# A helical minibinder on pyridoxamine 5'-phosphate oxidase

The starting design is a 67-residue minibinder that lays two helices against pyridoxamine 5'-phosphate oxidase from Promicromonosporaceae. Nothing here is measured: structures and outcomes alike are computed predictions.

Target: MSTQPQPSQTVLAEEECWELLAGQKIGRLATSVAGEPEIFPVSFAAADQRIFLRTKPGTKLAEVTISPRVAFEVDEIGDTSSWSVVVKGRAQVLERDADLDEARATGLVSYLEDGKTVWVRITPSEVSGRRLVPGEQR

Starting binder: DVDRFYDKGKYSEEQKRKLRLAISILEYAKAEGADPAEIEKLQRRLRYFYEQNFGDSNREAFFAYIQ

Backbone model:
């Protein structure tokens, strides 16, 4: 009956969410202190079902130090499909040598910042993703 | 040095570590010449953090120090 495209939306399996994250370099970190939300674009690496990022000391680092429950989002808008992945979890400023070794092994370089940087790891408690695909005509 | 901002023996090592880290973030931002608006935001965050985690008789000393 219908000859017009219908959009479709599917829920992504967690494994696919991690695969999509692994192919990306920039995400958005969401924090909240005293009910005041903040969003920061960040360079990141996904490895071993964790998110690693580097940041200079400043508001972003203070936010995660004070309130470690965070959300992290990556999306890609394409002509034939779009997707988004949200990771909720706990951010930790890395200080111990073993944690720093783990972070360095990701190979993450900072394309957006220079000078002194600090490593942060997000350990997920929830991962969700979706894909939006424009509908087909029949 | 940061130990003067809380009653000793009352708080966890994690709370003390976070306080040291938060102060160092503010000090770094000041040394780098961050905008006054950025510094003010950091000071608000540190005051909030202190109130939620320490809340003792050293409050005025801490607030004066980070001013």
């Amino acid at each position: 009956m219908s000859t017009q495209p219908q959009p479709s939306q599917t829920v992504l399996a967690e494994e696919e969410c991690w695969e999509l994250l692994a192919g990306q370099k920039i995400g958005r970190l969401a924090t909240s202190v005293a009910g005041e939300p903040e969003i920061f674009p960040v360079s990141f690496a996904a490895a071993d079902q964790r998110i690693f990022l580097r940041t200079k000391p400043g508001t972003k680092l203070a936010e995660v130090t004070i309130s470690p429950r965070v959300a992290f989002e990556v999306d890609e808008i394409g002509d034939t499909s779009s997707w988004s992945v949200v990771v909720k979890g706990r951010a930790q400023v890395l200080e111990r040598d073993a944690d720093l070794d783990e972070a360095r092994a990701t190979g993450l370089v900072s394309y957006l910042e220079d000078g002194k940087t600090v490593w942060v790891r997000i350990t997920p408690s929830e991962v969700s993703g979706r894909r939006l695909v424009p509908g087909e005509q029949r | 040095d940061v130990d003067r901002f809380y009653d000793k023996g009352k708080y966890s090592e994690e709370q003390k570590r976070k306080l040291r880290l938060a102060i160092s973030i503010l000090e770094y931002a000041k040394a780098e010449g961050a905008d006054p608006a950025e510094i003010e935001k950091l000071q608000r965050r540190l005051r909030y953090f202190y109130e939620q985690n320490f809340g003792d008789s050293n409050r005025e000393a801490f607030f004066a120090y980070i001013q």

The site centres on a short target helix bearing T59, L61, A62, E63, T65 and I66. The binder's first helix runs alongside it, reaching target E95 at one end and P57 and K116 at the other. The second covers target V33 and I66 and faces an acidic cluster, target E36, E38 and E63.

Every swap is in the binder. Each candidate is compared with the parent sequence, the best design so far, and only improvements are carried forward.

## Around the target's short helix

Candidate 1 combines A22R and F49L. Binder A22 grazes target T65, and binder F49 rests on target I66. With these installed, the design is predicted to be a far inferior binder. Its placement is uncertain, but arginine may crowd the target helix while leucine covers less of I66.

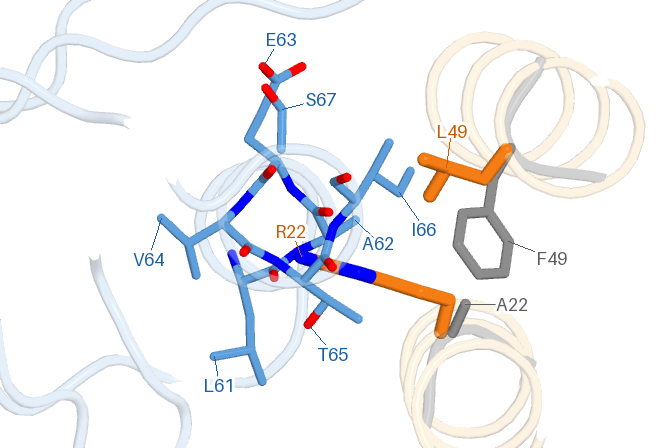
A22R and F49L laid onto the starting pose, with old side chains gray, new ones orange and target residues, including A62, T65 and I66, blue. Throughout, dashed lines are the polar contacts of just the one model drawn; some don't hold up in repeat predictions, and the text doesn't count them.

Candidate 2 makes E38D and K41R. Binder E38 hydrogen-bonds to target T59, while binder K41 touches T59 and forms a salt bridge with the target's own E38. The computed verdict is an impaired binder. No reliable pose emerges; since both charges are preserved, side-chain reach or shape may matter.

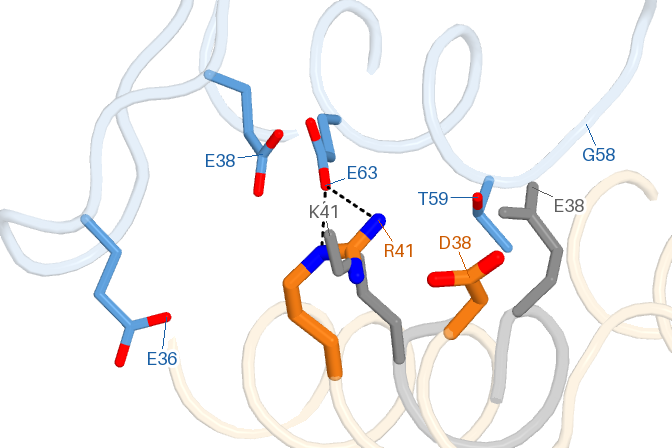
E38D and K41R near target E36, E38, T59 and E63.

Candidate 3 pairs Y28F with R45L. Binder Y28 lies against target P57 and K116; binder R45 crosses target V33, E63 and I66 and forms salt bridges with the acidic cluster. Predicted affinity rises far above the parent's, and this becomes the parent sequence. F28 adds contact with target K56, while L45 keeps arginine's packing partners without the salt bridges. Burying leucine plausibly costs less than stripping water from a charge, though neither swap is tested alone.

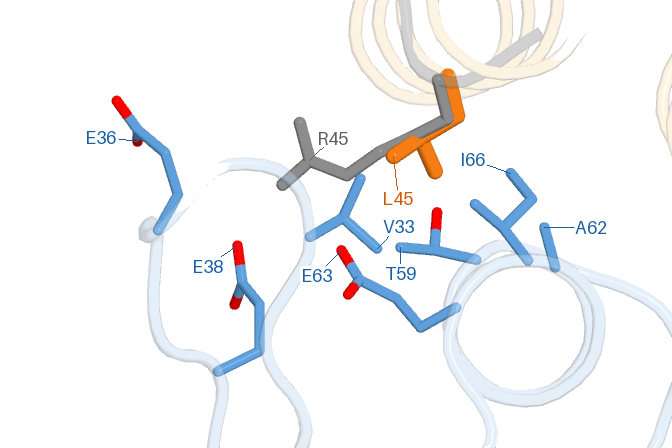
R45L among target V33, E36, E38, E63 and I66.

Candidate 4 introduces K18H and L21S. Binder K18 touches target T65 and hydrogen-bonds to its backbone, close to the like charge of target R90; binder L21 spans target T65 and V93. Per the model, the pair severely impairs recognition. The binder cannot be placed reliably, perhaps because serine removes nonpolar cover and histidine lacks lysine's reach.

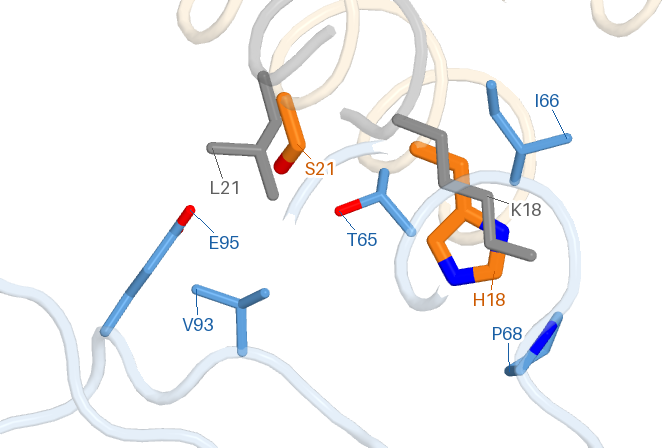
K18H and L21S beside target T65, I66 and V93.

Candidate 5 carries E38L and L45H. Binder E38 now only brushes target G58 and T59, while L45 sits against target V33, E63 and I66. Following these swaps, the target is expected to be bound far worse than by the parent. There is no dependable structure to show why.

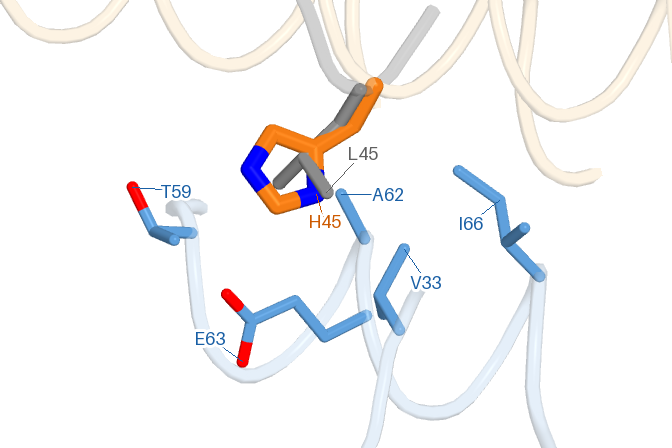
L45H near target V33, E63 and I66.

## The charged margins

Candidate 6 makes E14N and R17I. Binder E14 skims target R90, and binder R17 leans on target E95. With both installed, the model gives an inferior binder. Neither new residue holds a steady target contact, suggesting that complementary charges help even at the rim.

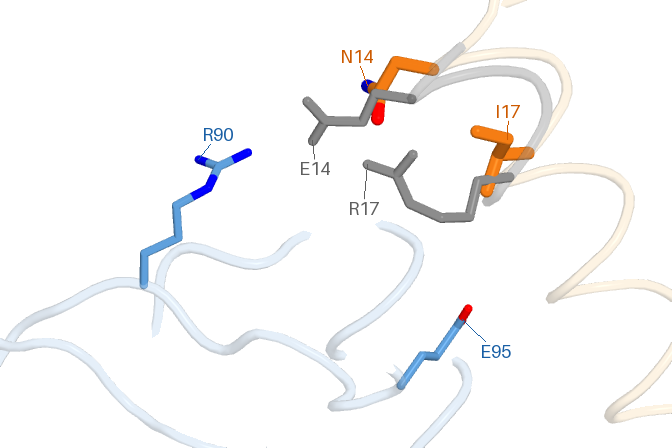
E14N and R17I with target R90 and E95.

Candidate 7 combines F28E and E32D. Binder F28 covers target K56, P57 and K116, and binder E32 just reaches K56. The predicted verdict is weaker binding. E28 retains only P57, and D32 has no lasting partner. These target lysines may serve better as packing surfaces than as charges to pair with.

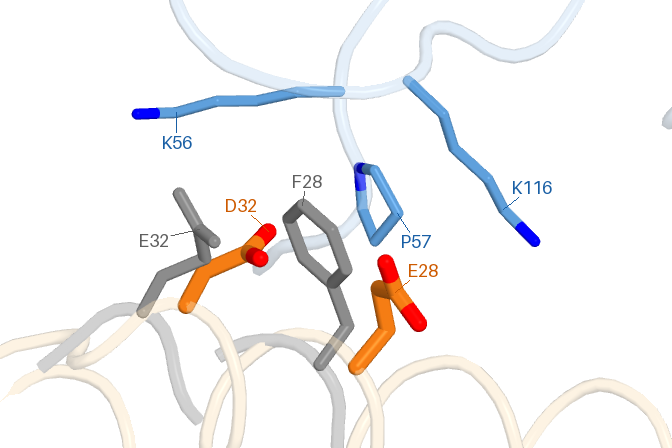
F28E and E32D beside target K56, P57 and K116.

Candidate 8 brings E38I and L45K, replacing the glutamate that skirts target G58 and T59 and the leucine on target V33, E63 and I66. Its modelled affinity sinks far below the parent's. No trustworthy pose results; possibly the nearby acids cannot repay the cost of burying lysine.

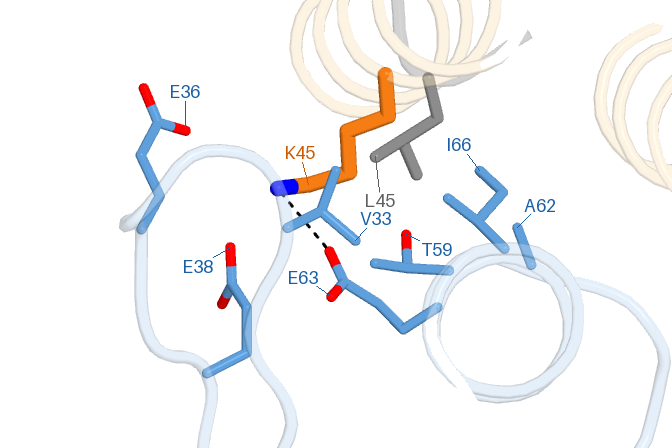
L45K among target V33, E36, E38, E63 and I66.

Candidate 9 makes R17K and K41R. Binder R17 contacts target E95, while K41 pairs with target E38 and touches T59. Per the model, recognition suffers. K17 scarcely reaches E95, whereas R41 keeps its partners and adds a salt bridge to target E63. The looser E95 contact may outweigh that gain, or arginine may suit position 41 poorly.

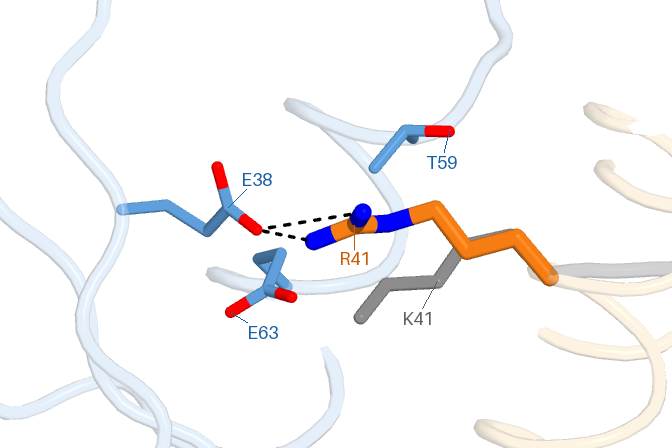
K41R with target E38, T59 and E63.

## The patch between target V33 and I66

Candidate 10 pairs F28Y with L45Y. Binder F28 meets target K56, P57 and K116, and L45 meets target V33, E63 and I66. Following the swaps, predicted binding is far worse. Y28 loses K56; Y45 keeps leucine's partners and hydrogen-bonds to E63; binder R44 gains a salt bridge to target E36. These contacts do not explain so large a loss, though the ring at 45 may fit awkwardly.

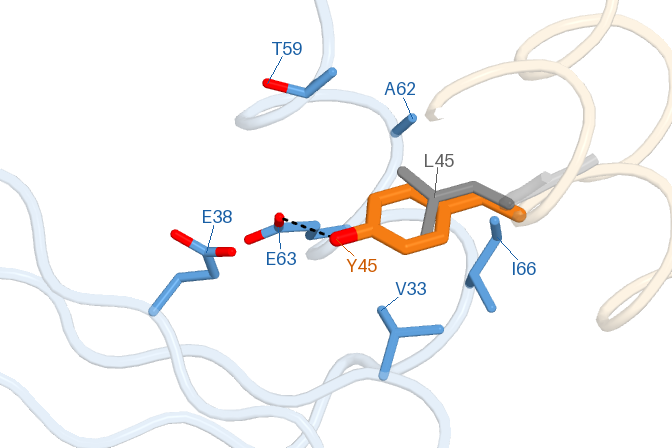
L45Y against target V33, E63 and I66.

Candidate 11 combines I25N and L45H. Binder I25 nestles against target P57, G58, L61 and A62, while L45 occupies its usual patch. With these installed, the design is predicted to be an equivalent binder, so the parent stays. N25 hydrogen-bonds to the backbone of target G58, and H45 to target E36 and E63. Binder R17 shifts to the backbone of target V93, leaving E95 to binder R20 and L21, and binder Y48 releases target V33. New polar bonds may offset lost packing, so histidine at 45 seems tolerable in some settings.

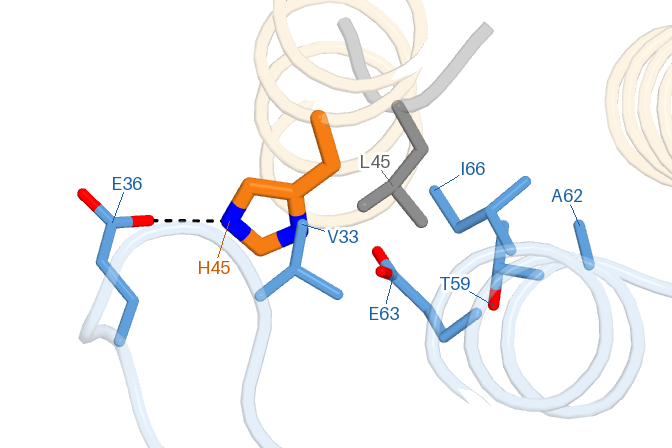
L45H with target V33, E36, E63 and I66.

Candidate 12 makes I25V and L45R, altering the same contacts around target A62 and I66. The computed verdict is a severely impaired binder. Its pose is unresolved. Restoring arginine may undo the earlier gain, and the shorter valine may leave a gap.

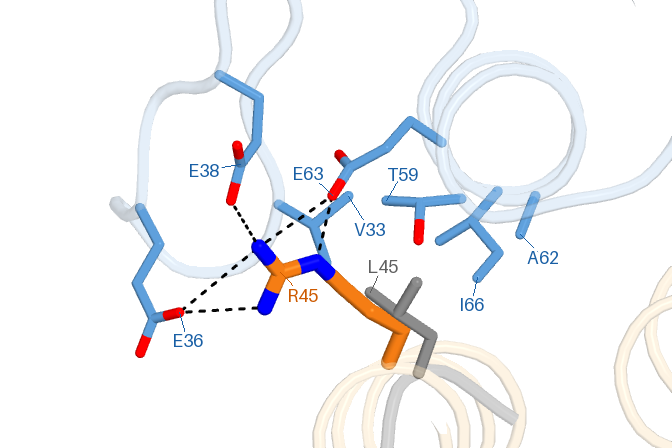
L45R near target V33, E36, E38, E63 and I66.

Candidate 13 introduces F28I and L45F, replacing the ring on target K56, P57 and K116 and the leucine between target V33 and I66. Expected affinity falls far below the parent's. I28 holds only P57, F45 loses I66, and binder I25 leaves P57. New links from binder E38 to target T59 and binder R44 to target E36 apparently cannot compensate. Shape seems to matter beyond hydrophobicity.

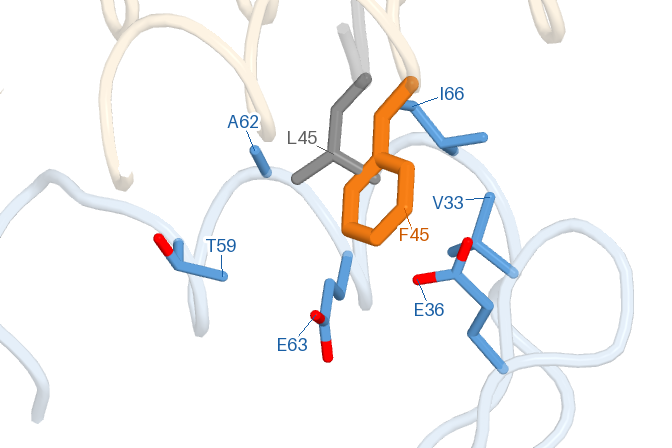
L45F beside target V33, E36, E63 and I66.

## The target's loops and helix face

Candidate 14 carries A22L and F28Y. Binder A22 has no stable target contact, and F28 lies on target K56, P57 and K116. Per the model, the pair enhances recognition, making this the parent sequence. L22 reaches target A62, T65 and I66, while Y28 trades K56 for a hydrogen bond to the K116 backbone. Filling unused space is a plausible reason, although either swap could contribute.

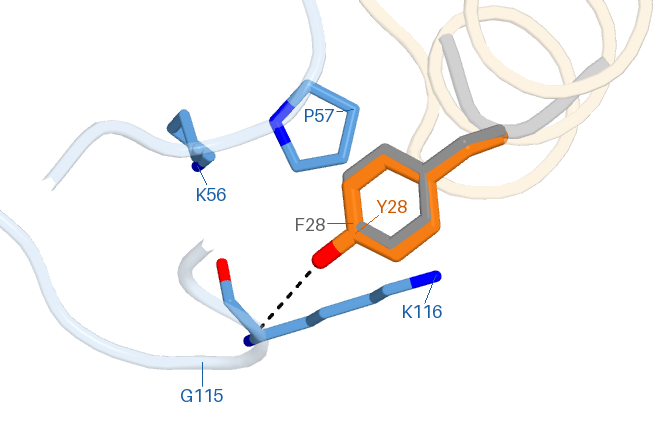
F28Y with target K56, P57, G115 and K116.

Candidate 15 makes L45Q and F49W. Both outgoing residues touch target I66, and L45 also meets V33 and E63. Following these swaps, the target is predicted to be bound far worse. Q45 hydrogen-bonds to E63 but loses V33, W49 stays on I66, and binder L42 gains target T59. Lost nonpolar cover or tryptophan's bulk could be responsible.

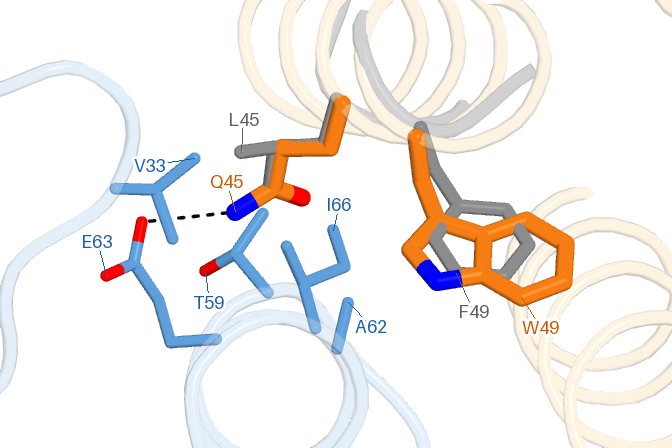
L45Q and F49W near target V33, E63 and I66.

Candidate 16 pairs L21F with Y28F. Binder L21 spans target T65 and V93; Y28 covers target P57 and K116 and bonds to the latter's backbone. With both installed, the modelled binder is about equivalent. F21 adds target L61, while F28 keeps only P57, so gain and loss may cancel.

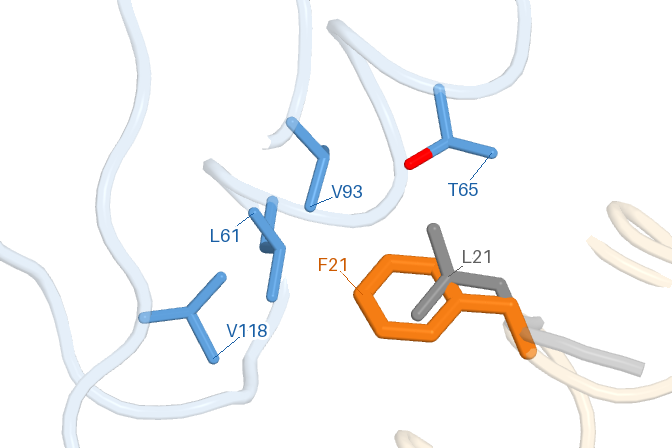
L21F among target L61, T65, V93 and V118.

Candidate 17 brings Y28E and L45D, replacing the ring on target P57 and K116 and the leucine on target V33, E63 and I66. The predicted verdict is an impaired binder. E28 disengages, and D45 sits close to the negative E63. Binder K41 and R44 gain contacts with the acidic cluster, but binder L21 loses target V93 and binder E38 its bond to the target T59 backbone. Repulsion and lost packing are likely causes.

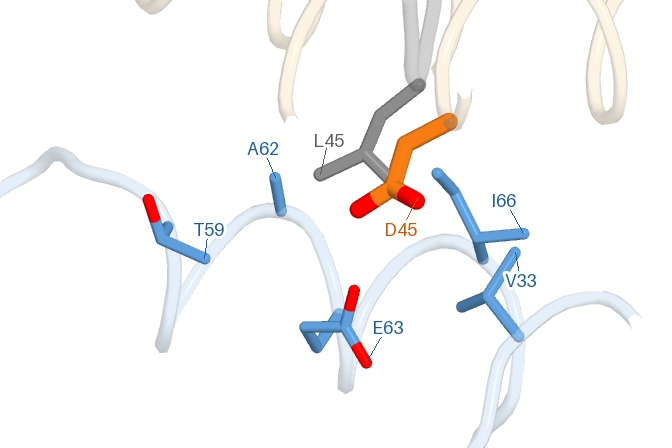
L45D beside target V33, E63 and I66.

Candidate 18 combines E14R and Y28F. Binder E14 has no regular target partner, while Y28 holds target P57 and K116. Predicted affinity stays about level with the parent's. R14 approaches the like-charged target R90, binder R17 loses its salt bridge to target E95, and F28 keeps its packing without the hydrogen bond. The ring therefore seems more important than its hydroxyl.

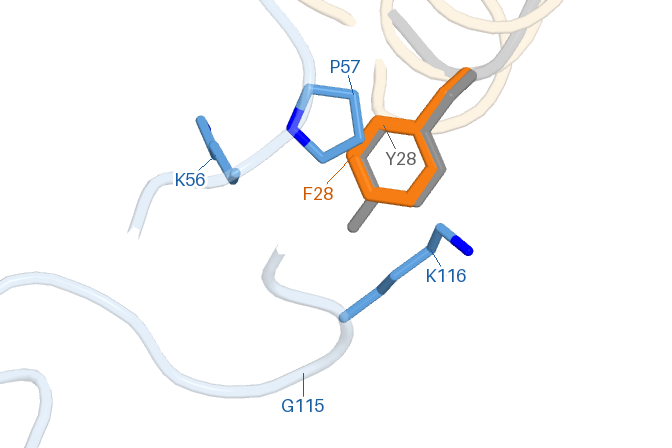
Y28F near target K56, P57, G115 and K116.

Candidate 19 makes Y28R and L45I, changing the tyrosine on target P57 and K116 and the leucine between target V33 and I66. Per the model, recognition is greatly impaired. R28 keeps only P57, and I45 exchanges V33 for target A62. Binder L21 again loses target V93, and binder E38 its bond to target T59. Arginine may be unwelcome near the target lysines, and isoleucine's branching may misdirect the packing.

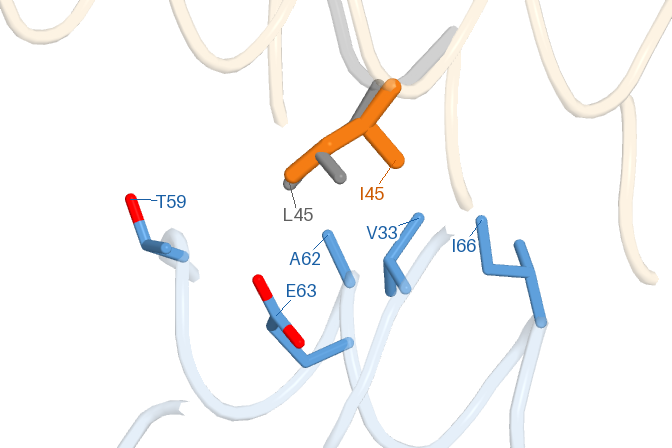
L45I among target V33, A62, E63 and I66.

## What this surface asks of a binder

The best design is candidate 14, predicted to bind far better than the start and modelled with a confident interface. With Y28 restored, it differs only by A22L and R45L.

Final binder: DVDRFYDKGKYSEEQKRKLRLLISILEYAKAEGADPAEIEKLQRLLRYFYEQNFGDSNREAFFAYIQ

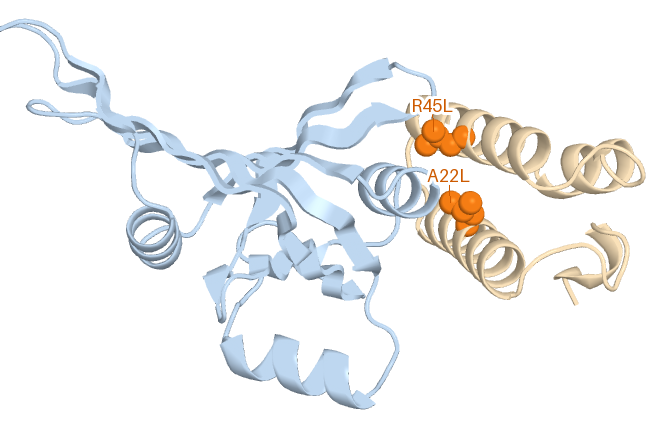
The final complex, with the target pale blue, the binder pale orange and the side chains from A22L and R45L as orange spheres.

The predictions favor close nonpolar packing around the target's short helix. Binder L21, L22 and I25 cover one side, while L45, Y48 and F49 gather around target V33 and I66. Position 28 favors an aromatic ring, tyrosine or phenylalanine, by target P57 and K116. Polar contacts frame this core: binder R17 with target E95, binder K18 and E38 with the backbones of target T65 and T59 respectively, and binder K41 with target E36 and E38.

Because swaps come in pairs, preferences at single positions remain inferences. The predictions discourage charge at 28 or 45, even beside oppositely charged target residues, and disfavor phenylalanine, tyrosine, glutamine or isoleucine in place of L45. Histidine there breaks even only alongside N25. On this target, they favor a well-fitted side chain over extra salt bridges or hydrogen bonds.